# Designing an antibody against a Spo0E family protein

The binder covers a largely helical surface on an aspartyl-phosphate phosphatase Spo0E family protein from Lysinibacillus yapensis, where hydrophobic side chains lie among polar and charged ones. All structures and binding outcomes here come from computation, not measurement.

Target sequence: MISSEDLLLIDQIVELQKHLIEVGTSKGLDHPETLKCSEEMDRLLNKFRSIYWESPNYFQQLLEIIKSKVH

Starting antibody Fv: VH: EVKLVESGGGLVQPGGSLKLSCATSGFKFSNYAMYWVRQNSEKRLEWVAFINHDGSNTFYADIVKGRFTISRDNAKNTLYLQMSRLKSEDTAMYYCTRNQILMTPSGVITEILSDWGQGTLVTVSA VL: DIQMTQTTSSLSASLGDRVTISCRASQDINNNLNWYQQKPDGTVKLLIFYASRLQSGVPSRFSGSGSGTDYSLTISNLEQEDIATYFCQQYYNKYPTFGGGTKLEIL

Here is the predicted structure of the unmutated complex.
């Protein structure tokens, strides 16, 4: 069972990805707003990975949920 | 333009200590996790230590646990490895590497060691 | 925990050849597999990530394939600059592990 806290974190990642794609396509990949969003995504993904260091199979389940929500 | 420059390697006797440094530039260091990875004389690569972006999480390979400490100074854009109670099997080239986690447009998350320094040699010999 | 095996430690080929370097994982790693090139001077760079995705700036003559436990790096139309050792690396579990490397020499 995926915790509600992990589902909220997943939703945050998915929403940031949607925003990054939107600003990248509308303003370009080198635009300051796009770069800021990309930096925030980098920070969030690094944090996400480190939380589940000891739980790789659970982490893989979370990745599949992210993939399905972005796809 | 990303640069990772290791230093502090050298010849040391068994039981000795060394502190390695990795000066970084060309990216926002505080956004990324980092690894130390070493390569022995038989050219085998193995991870040594991991530190997340703000230093709040560290992990070590079992063979160095309790002897090595990874740390970072985000204000100086520098990664460190404090090595203690060194053994002959610690002889290796030590690489500083940047960990990147990327998400594709299709939502697949990938993890890479995107940038590697030139390495610094540690030789542990009587 | 996850062992990566490159059974071929050394490989010789001619300029223009096509070579394939194999890598096997001790368990299914779900394409969480990277390939690195180490030049003779020790310089390491990423070539392929997620089993088959080409890193930016890497020539298209490099390609990756495979799934599950079995993966391959293919180099087409070999050039002199491809003299190097090639390592696979998994990122499926909590820590990365590397294959033993395959040294490519050009005759």
């Amino acid at each position: 069972m995926i915790s509600s806290e992990d589902l909220l974190l997943i939703d945050q990642i998915v929403e940031l990805q949607k925003h990054l794609i939107e600003v990248g396509t509308s303003k370009g990949l080198d635009h300051p707003e796009t770069l800021k969003c990309s930096e925030e995504m980098d920070r969030l993904l690094n944090k996400f990975r480190s939380i589940y260091w000891e739980s790789p199979n659970y982490f893989q389940q979370l990745l599949e949920i992210i993939k399905s929500k972005v796809h | 333009e990303v640069k990772l420059v290791e230093s502090g390697g050298g010849l040391v006797q068994p039981g000795g200590s060394l502190k390695l440094s990795c000066a970084t530039s060309g990216f926002k260091f505080s956004n990324y996790a980092m690894y130390w990875v070493r390569q022995n004389s038989e050219k085998r690569l193995e991870w040594v230590a991991f530190i997340n972006h703000d230093g709040s999480n560290t992990f070590y390979a079992d063979i160095v646990k309790g002897r090595f400490t990874i740390s970072r100074d985000n204000a100086k854009n520098t990664l460190y490895l404090q090595m203690s109670r060194l053994k002959s099997e610690d002889t290796a080239m030590y690489y500083c590497t940047r960990n990147q986690i990327l998400m594709t447009p299709s939502g697949v998350i990938t993890e890479i060691l995107s940038d590697w320094g030139q390495g610094t040699l540690v030789t542990v010999s009587a | 925990d996850i062992q990566m095996t490159q059974t071929t430690s050394s490989l010789s080929a001619s300029l223009g050849d096509r070579v394939t370097i194999s890598c096997r994982a001790s368990q299914d790693i779900n394409n969480n597999l990277n390939w690195y090139q180490q030049k003779p001077d020790g310089t390491v760079k990423l070539l392929i990530f997620y089993a088959s995705r080409l890193q930016s700036g890497v020539p298209s003559r490099f390609s990756g394939s495979g799934s599950g436990t079995d993966y391959s790096l293919t180099i087409s139309n070999l050039e002199q600059e491809d003299i190097a050792t090639y390592f696979c690396q998994q990122y499926y579990n909590k820590y990365p592990t590397f294959g033993g490397g395959t040294k490519l020499e050009i005759l």

H: and L: mark the binder's heavy and light chains, each numbered sequentially; unprefixed residues belong to the target. Each mutant is built from and compared with the working design, the best so far.

## CDR-H3 and neighbouring loops

Problem: What does H:M103L do in CDR-H3?

Solution: The mutant scores about level with the start, which remains the working design. H:Met103 packs against Gln17 and Met41. The branched leucine meets Gln17, Leu45 and Ile66, and its backbone hydrogen-bonds to Gln17. Elsewhere, H:Tyr35 and H:Trp47 leave Trp53, so gains and losses may cancel.

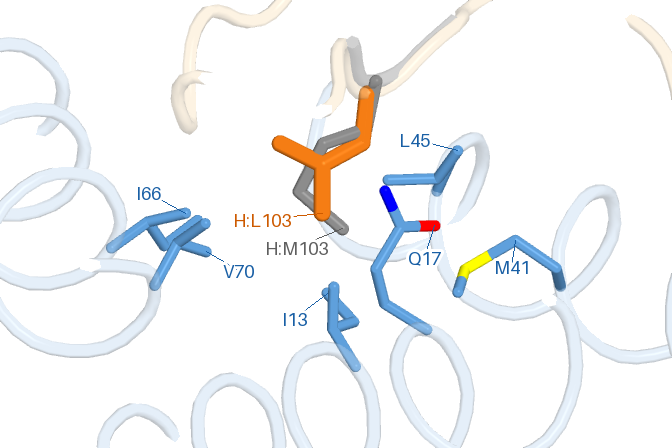
H:M103L near Gln17, Met41, Leu45 and Ile66, with the old side chain gray, the new one orange and target residues blue. Each close-up shows one of several predicted models, with close polar atoms joined by dashes; a bond that most other predictions lack is treated as absent in the text.

Problem: How do H:A33E and H:V108R fare together?

Solution: They are predicted to bind far worse and are dropped. H:Ala33 in CDR-H1 only grazes Asn46, while H:Val108 in CDR-H3 rests against Lys67. The mutant cannot be placed reliably. Arginine might repel Lys67, or glutamate might crowd alanine's space, but neither replacement is isolated.

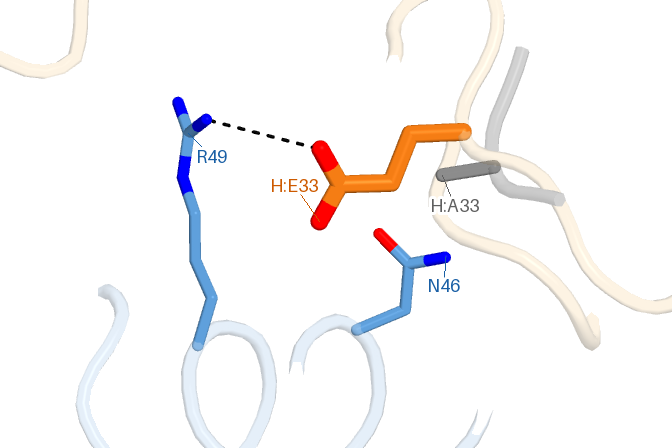
H:A33E near Asn46 and Arg49.

Problem: What follows from H:G107L with L:N32D?

Solution: This mutant scores below the working design, which stays. H:Gly107 skims Ile66, Lys67 and Val70, whereas leucine packs against Ile66 and Val70. In CDR-L1, aspartate loses asparagine's faint contact with Gln60. Contacts with Trp53 also thin out, and either replacement could be responsible.

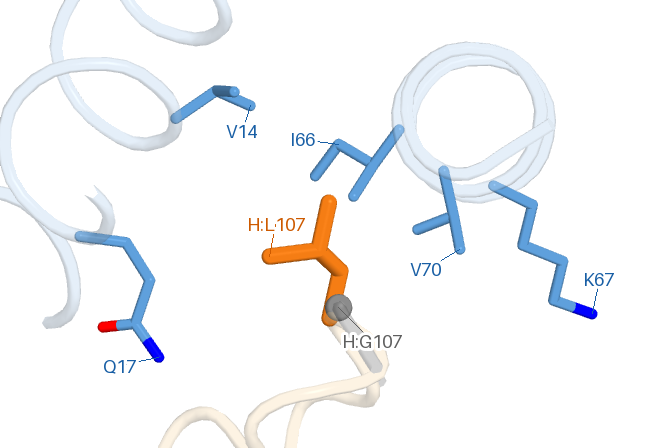
H:G107L near Ile66, Lys67 and Val70.

## The polar rim and the Trp53 patch

Problem: What happens when H:N57K accompanies H:M103L?

Solution: The pair is predicted to bind better and becomes the working design. H:Asn57 in CDR-H2 hardly reaches Ser50, but the longer, positive lysine forms a salt bridge with Glu54. H:Leu103 again meets Gln17, Leu45 and Ile66. Since leucine alone is neutral, lysine probably supplies the gain.

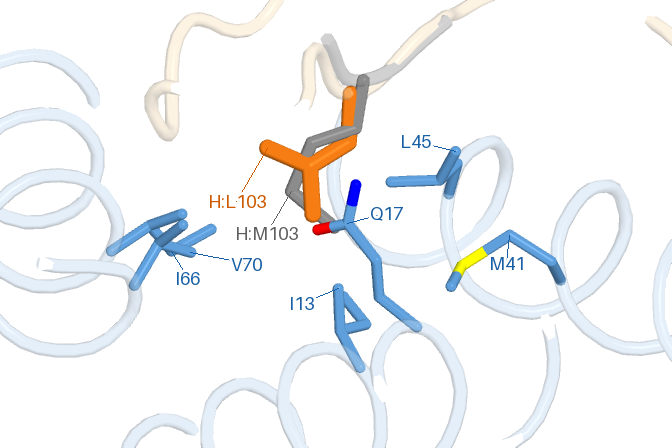
H:M103L near Gln17, Leu45 and Ile66.

Problem: What is the effect of H:Y32H in CDR-H1?

Solution: It scores above the working design and is carried forward. Tyrosine packs against Asp42 and hydrogen-bonds to it; histidine keeps only the packing. The smaller ring may fit this acidic spot more comfortably, though the contacts do not explain the gain.

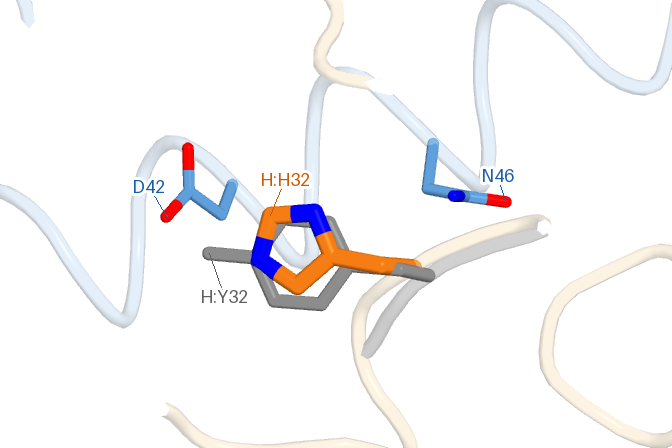
H:Y32H near Asp42 and Asn46.

Problem: How does L:N93S affect CDR-L3?

Solution: The mutant is predicted to bind worse, so asparagine stays. L:Asn93 makes a backbone hydrogen bond to Tyr52, while serine has no lasting target contact. Both have the same backbone atoms, so asparagine's side chain may help position the loop.

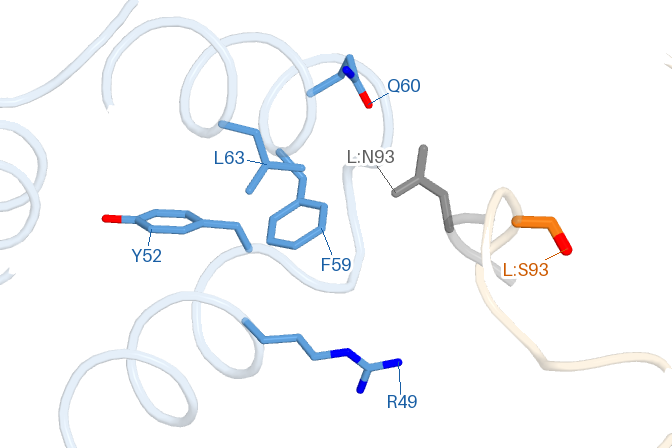
L:N93S near Arg49 and Tyr52.

Problem: What does H:K57I change?

Solution: It scores far below the working design and is discarded. Isoleucine packs against Ser50 and Trp53 but cannot form the salt bridge with Glu54. With asparagine also faring less well, charge pairing appears more valuable here than hydrophobic contact.

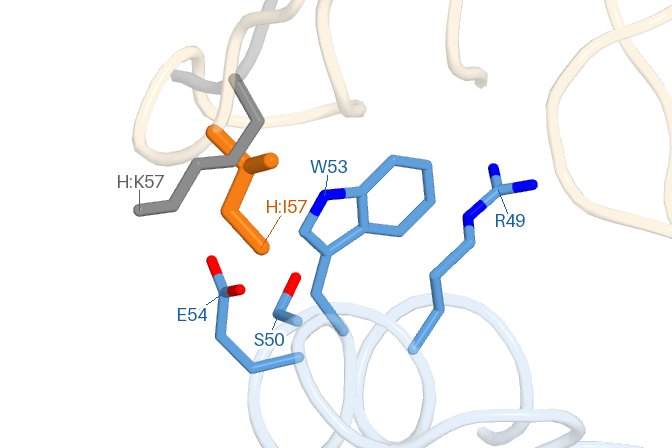
H:K57I near Ser50, Trp53 and Glu54.

## CDR-H1 and the hydrophobic patch

Problem: What comes of H:N31V with H:I109L?

Solution: Predicted binding is far worse, and neither is kept. Valine retains the backbone hydrogen bond to Asn46 but loses H:Asn31's packing against Arg43 and its hydrogen bond to the Glu39 backbone, which needs a polar side chain. In CDR-H3, leucine trades H:Ile109's contacts with Phe48, Leu63 and Ile66 for Leu45 and the target's Phe59. The whole binder shifts, and the blame cannot be divided.

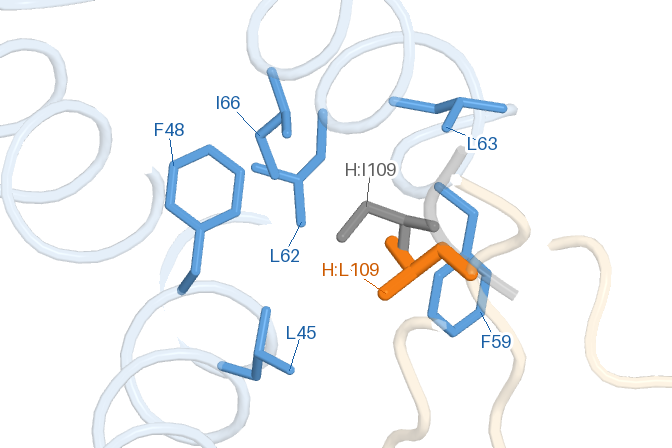
H:I109L near Leu45, Phe48, Phe59, Leu63 and Ile66.

Problem: How does the combination of H:L103F and H:I109V perform?

Solution: It scores far below the working design and is set aside. Phenylalanine keeps leucine's contacts with Gln17 and Leu45 and adds Ile13, Ile66 and Val70. The shorter valine holds Leu63 but loses Phe48 and Ile66. The ring may crowd the site or valine may underfill it; this pairing cannot tell which.

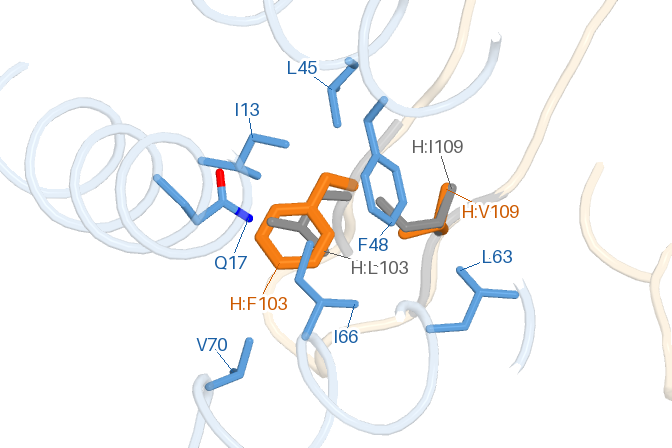
H:L103F and H:I109V near Ile13, Gln17, Leu45, Phe48, Leu63 and Ile66.

Problem: What do H:K28T and H:H32Y do in CDR-H1?

Solution: Together they are predicted to bind far worse and are rejected. Threonine hydrogen-bonds to Glu39, where lysine packs, and tyrosine regains its hydrogen bond to Asp42, but H:Asn31 loses its bond to the Glu39 backbone. Undoing the earlier histidine gain probably contributes, as may removing a positive charge beside Glu39.

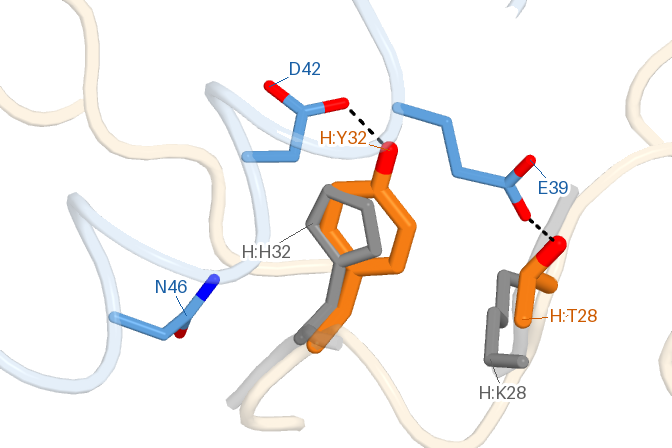
H:K28T and H:H32Y near Glu39 and Asp42.

## The tip of CDR-H3

Problem: What is the result of H:S106G?

Solution: The mutant scores far below the working design, so serine remains. Serine only brushes Lys67 and Val70, and glycine only brushes His71. Such faint contacts explain little; glycine may leave the loop too flexible.

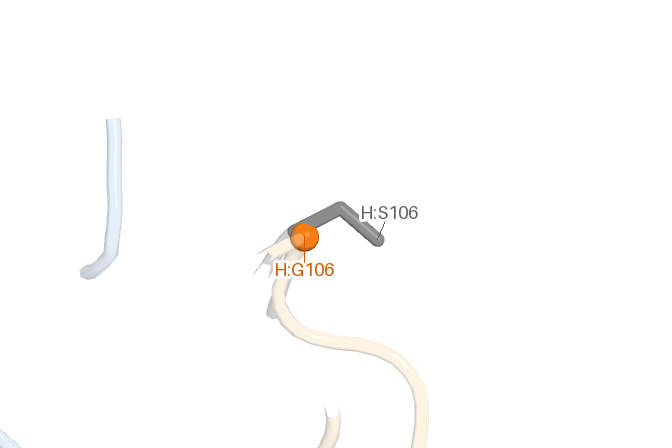
Close-up of H:S106G, with no target residue near enough to draw.

Problem: What about H:G107T?

Solution: It is predicted to bind far worse and is not adopted. Threonine packs against Lys67, which glycine merely skims. Glycine permits backbone angles that other residues resist, so this turn may depend on it, consistent with the earlier mutant carrying leucine here.

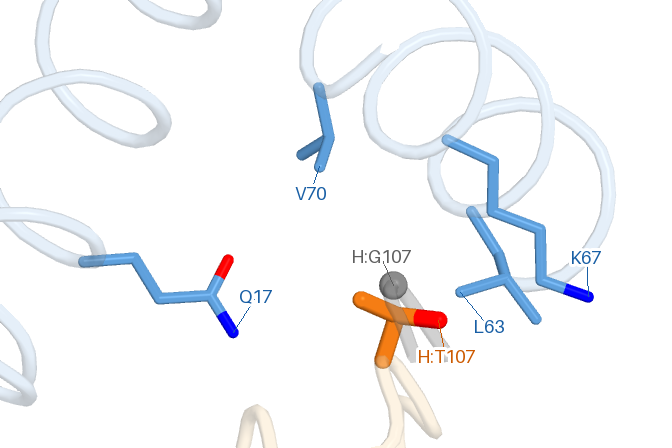
H:G107T near Leu63, Lys67 and Val70.

Problem: What happens with H:G107S and H:E111V?

Solution: The pair scores far below the working design, which stands. No dependable binding arrangement emerges. Serine replaces the glycine near Lys67 and Val70, while valine removes the charge of H:Glu111, which packs against Arg49 and forms a salt bridge with it. Either loss could matter.

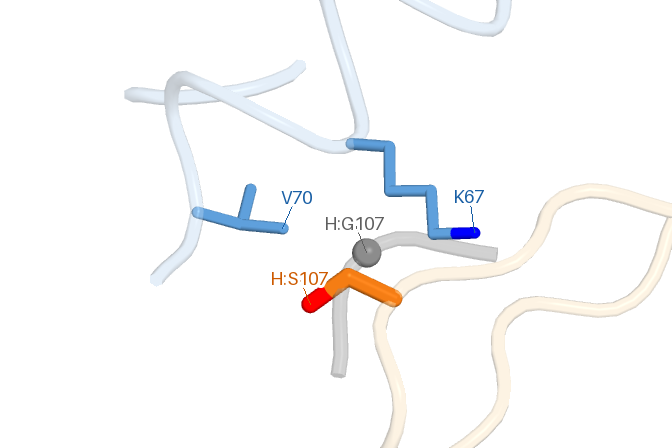
H:G107S near Lys67 and Val70.

## Beside Trp53 and Gln17

Problem: How does H:F59W fare in CDR-H2?

Solution: Predicted binding is worse, and phenylalanine stays. Both rings pack against Trp53, so the contacts leave the drop unexplained. Tryptophan's extra bulk may be awkward here.

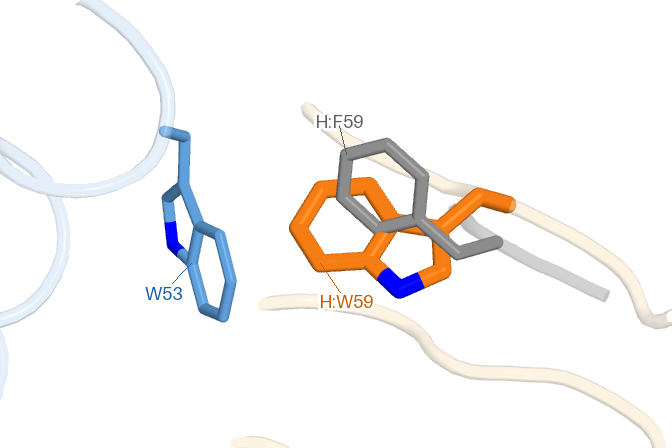
H:F59W beside Trp53.

Problem: What does H:L103K do?

Solution: It scores far below the working design and is dropped. H:Leu103 packs against Gln17 and Leu45, with a backbone hydrogen bond to Gln17; the lysine mutant has no trustworthy placement. Burying a charge is probably costly at a site that accepts methionine and leucine about equally.

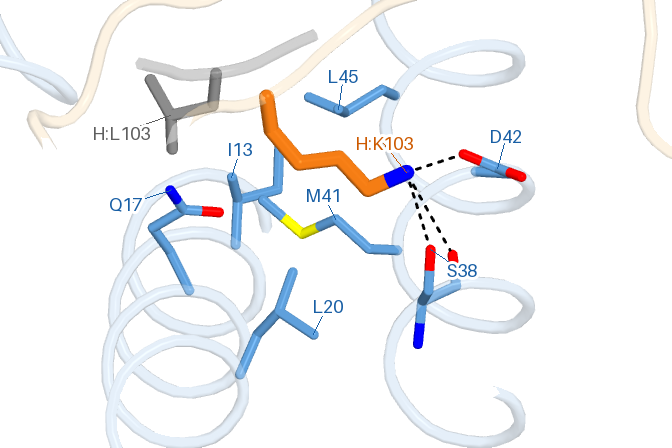
H:L103K near Ile13, Gln17, Met41 and Leu45.

## What the target wants

The best design overall carries H:Y32H, H:N57K and H:M103L. It is predicted to bind far better than the start, with moderate confidence in the modelled interface.

Final sequence: VH: EVKLVESGGGLVQPGGSLKLSCATSGFKFSNHAMYWVRQNSEKRLEWVAFINHDGSKTFYADIVKGRFTISRDNAKNTLYLQMSRLKSEDTAMYYCTRNQILLTPSGVITEILSDWGQGTLVTVSA VL: DIQMTQTTSSLSASLGDRVTISCRASQDINNNLNWYQQKPDGTVKLLIFYASRLQSGVPSRFSGSGSGTDYSLTISNLEQEDIATYFCQQYYNKYPTFGGGTKLEIL

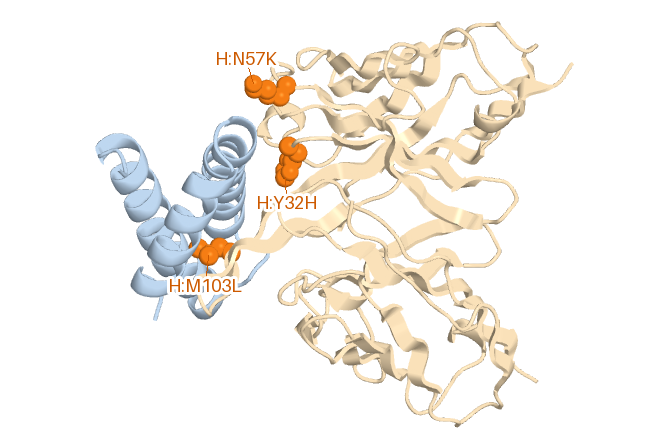
The final complex, with the target pale blue, the binder pale orange and side chains that differ from the start as orange spheres.

The predictions favor a hydrophobic centre with a polar rim. In the centre, H:Ile101 covers Leu45, Asn46 and Arg49, H:Leu103 meets Gln17 and Leu45, and H:Ile109 sits against Phe48, Leu63 and Ile66. The aromatic H:Phe50, H:Phe59 and L:Tyr95 cover Trp53.

At the rim, the clearest predicted preferences are lysine at H:57 for Glu54, histidine at H:32 beside Asp42 and asparagine at L:93 near Tyr52. H:Lys28 and H:Asn31 by Glu39, H:Glu111 by Arg49 and H:Ile109 look worth keeping, though each is changed only alongside another replacement.

The predictions disfavor lysine at H:103, isoleucine at H:57, tryptophan at H:59 and disturbing H:Ser106 or H:Gly107. Added contacts alone are a poor guide here, and residues that scarcely meet the target can still matter, perhaps by shaping the loop that does.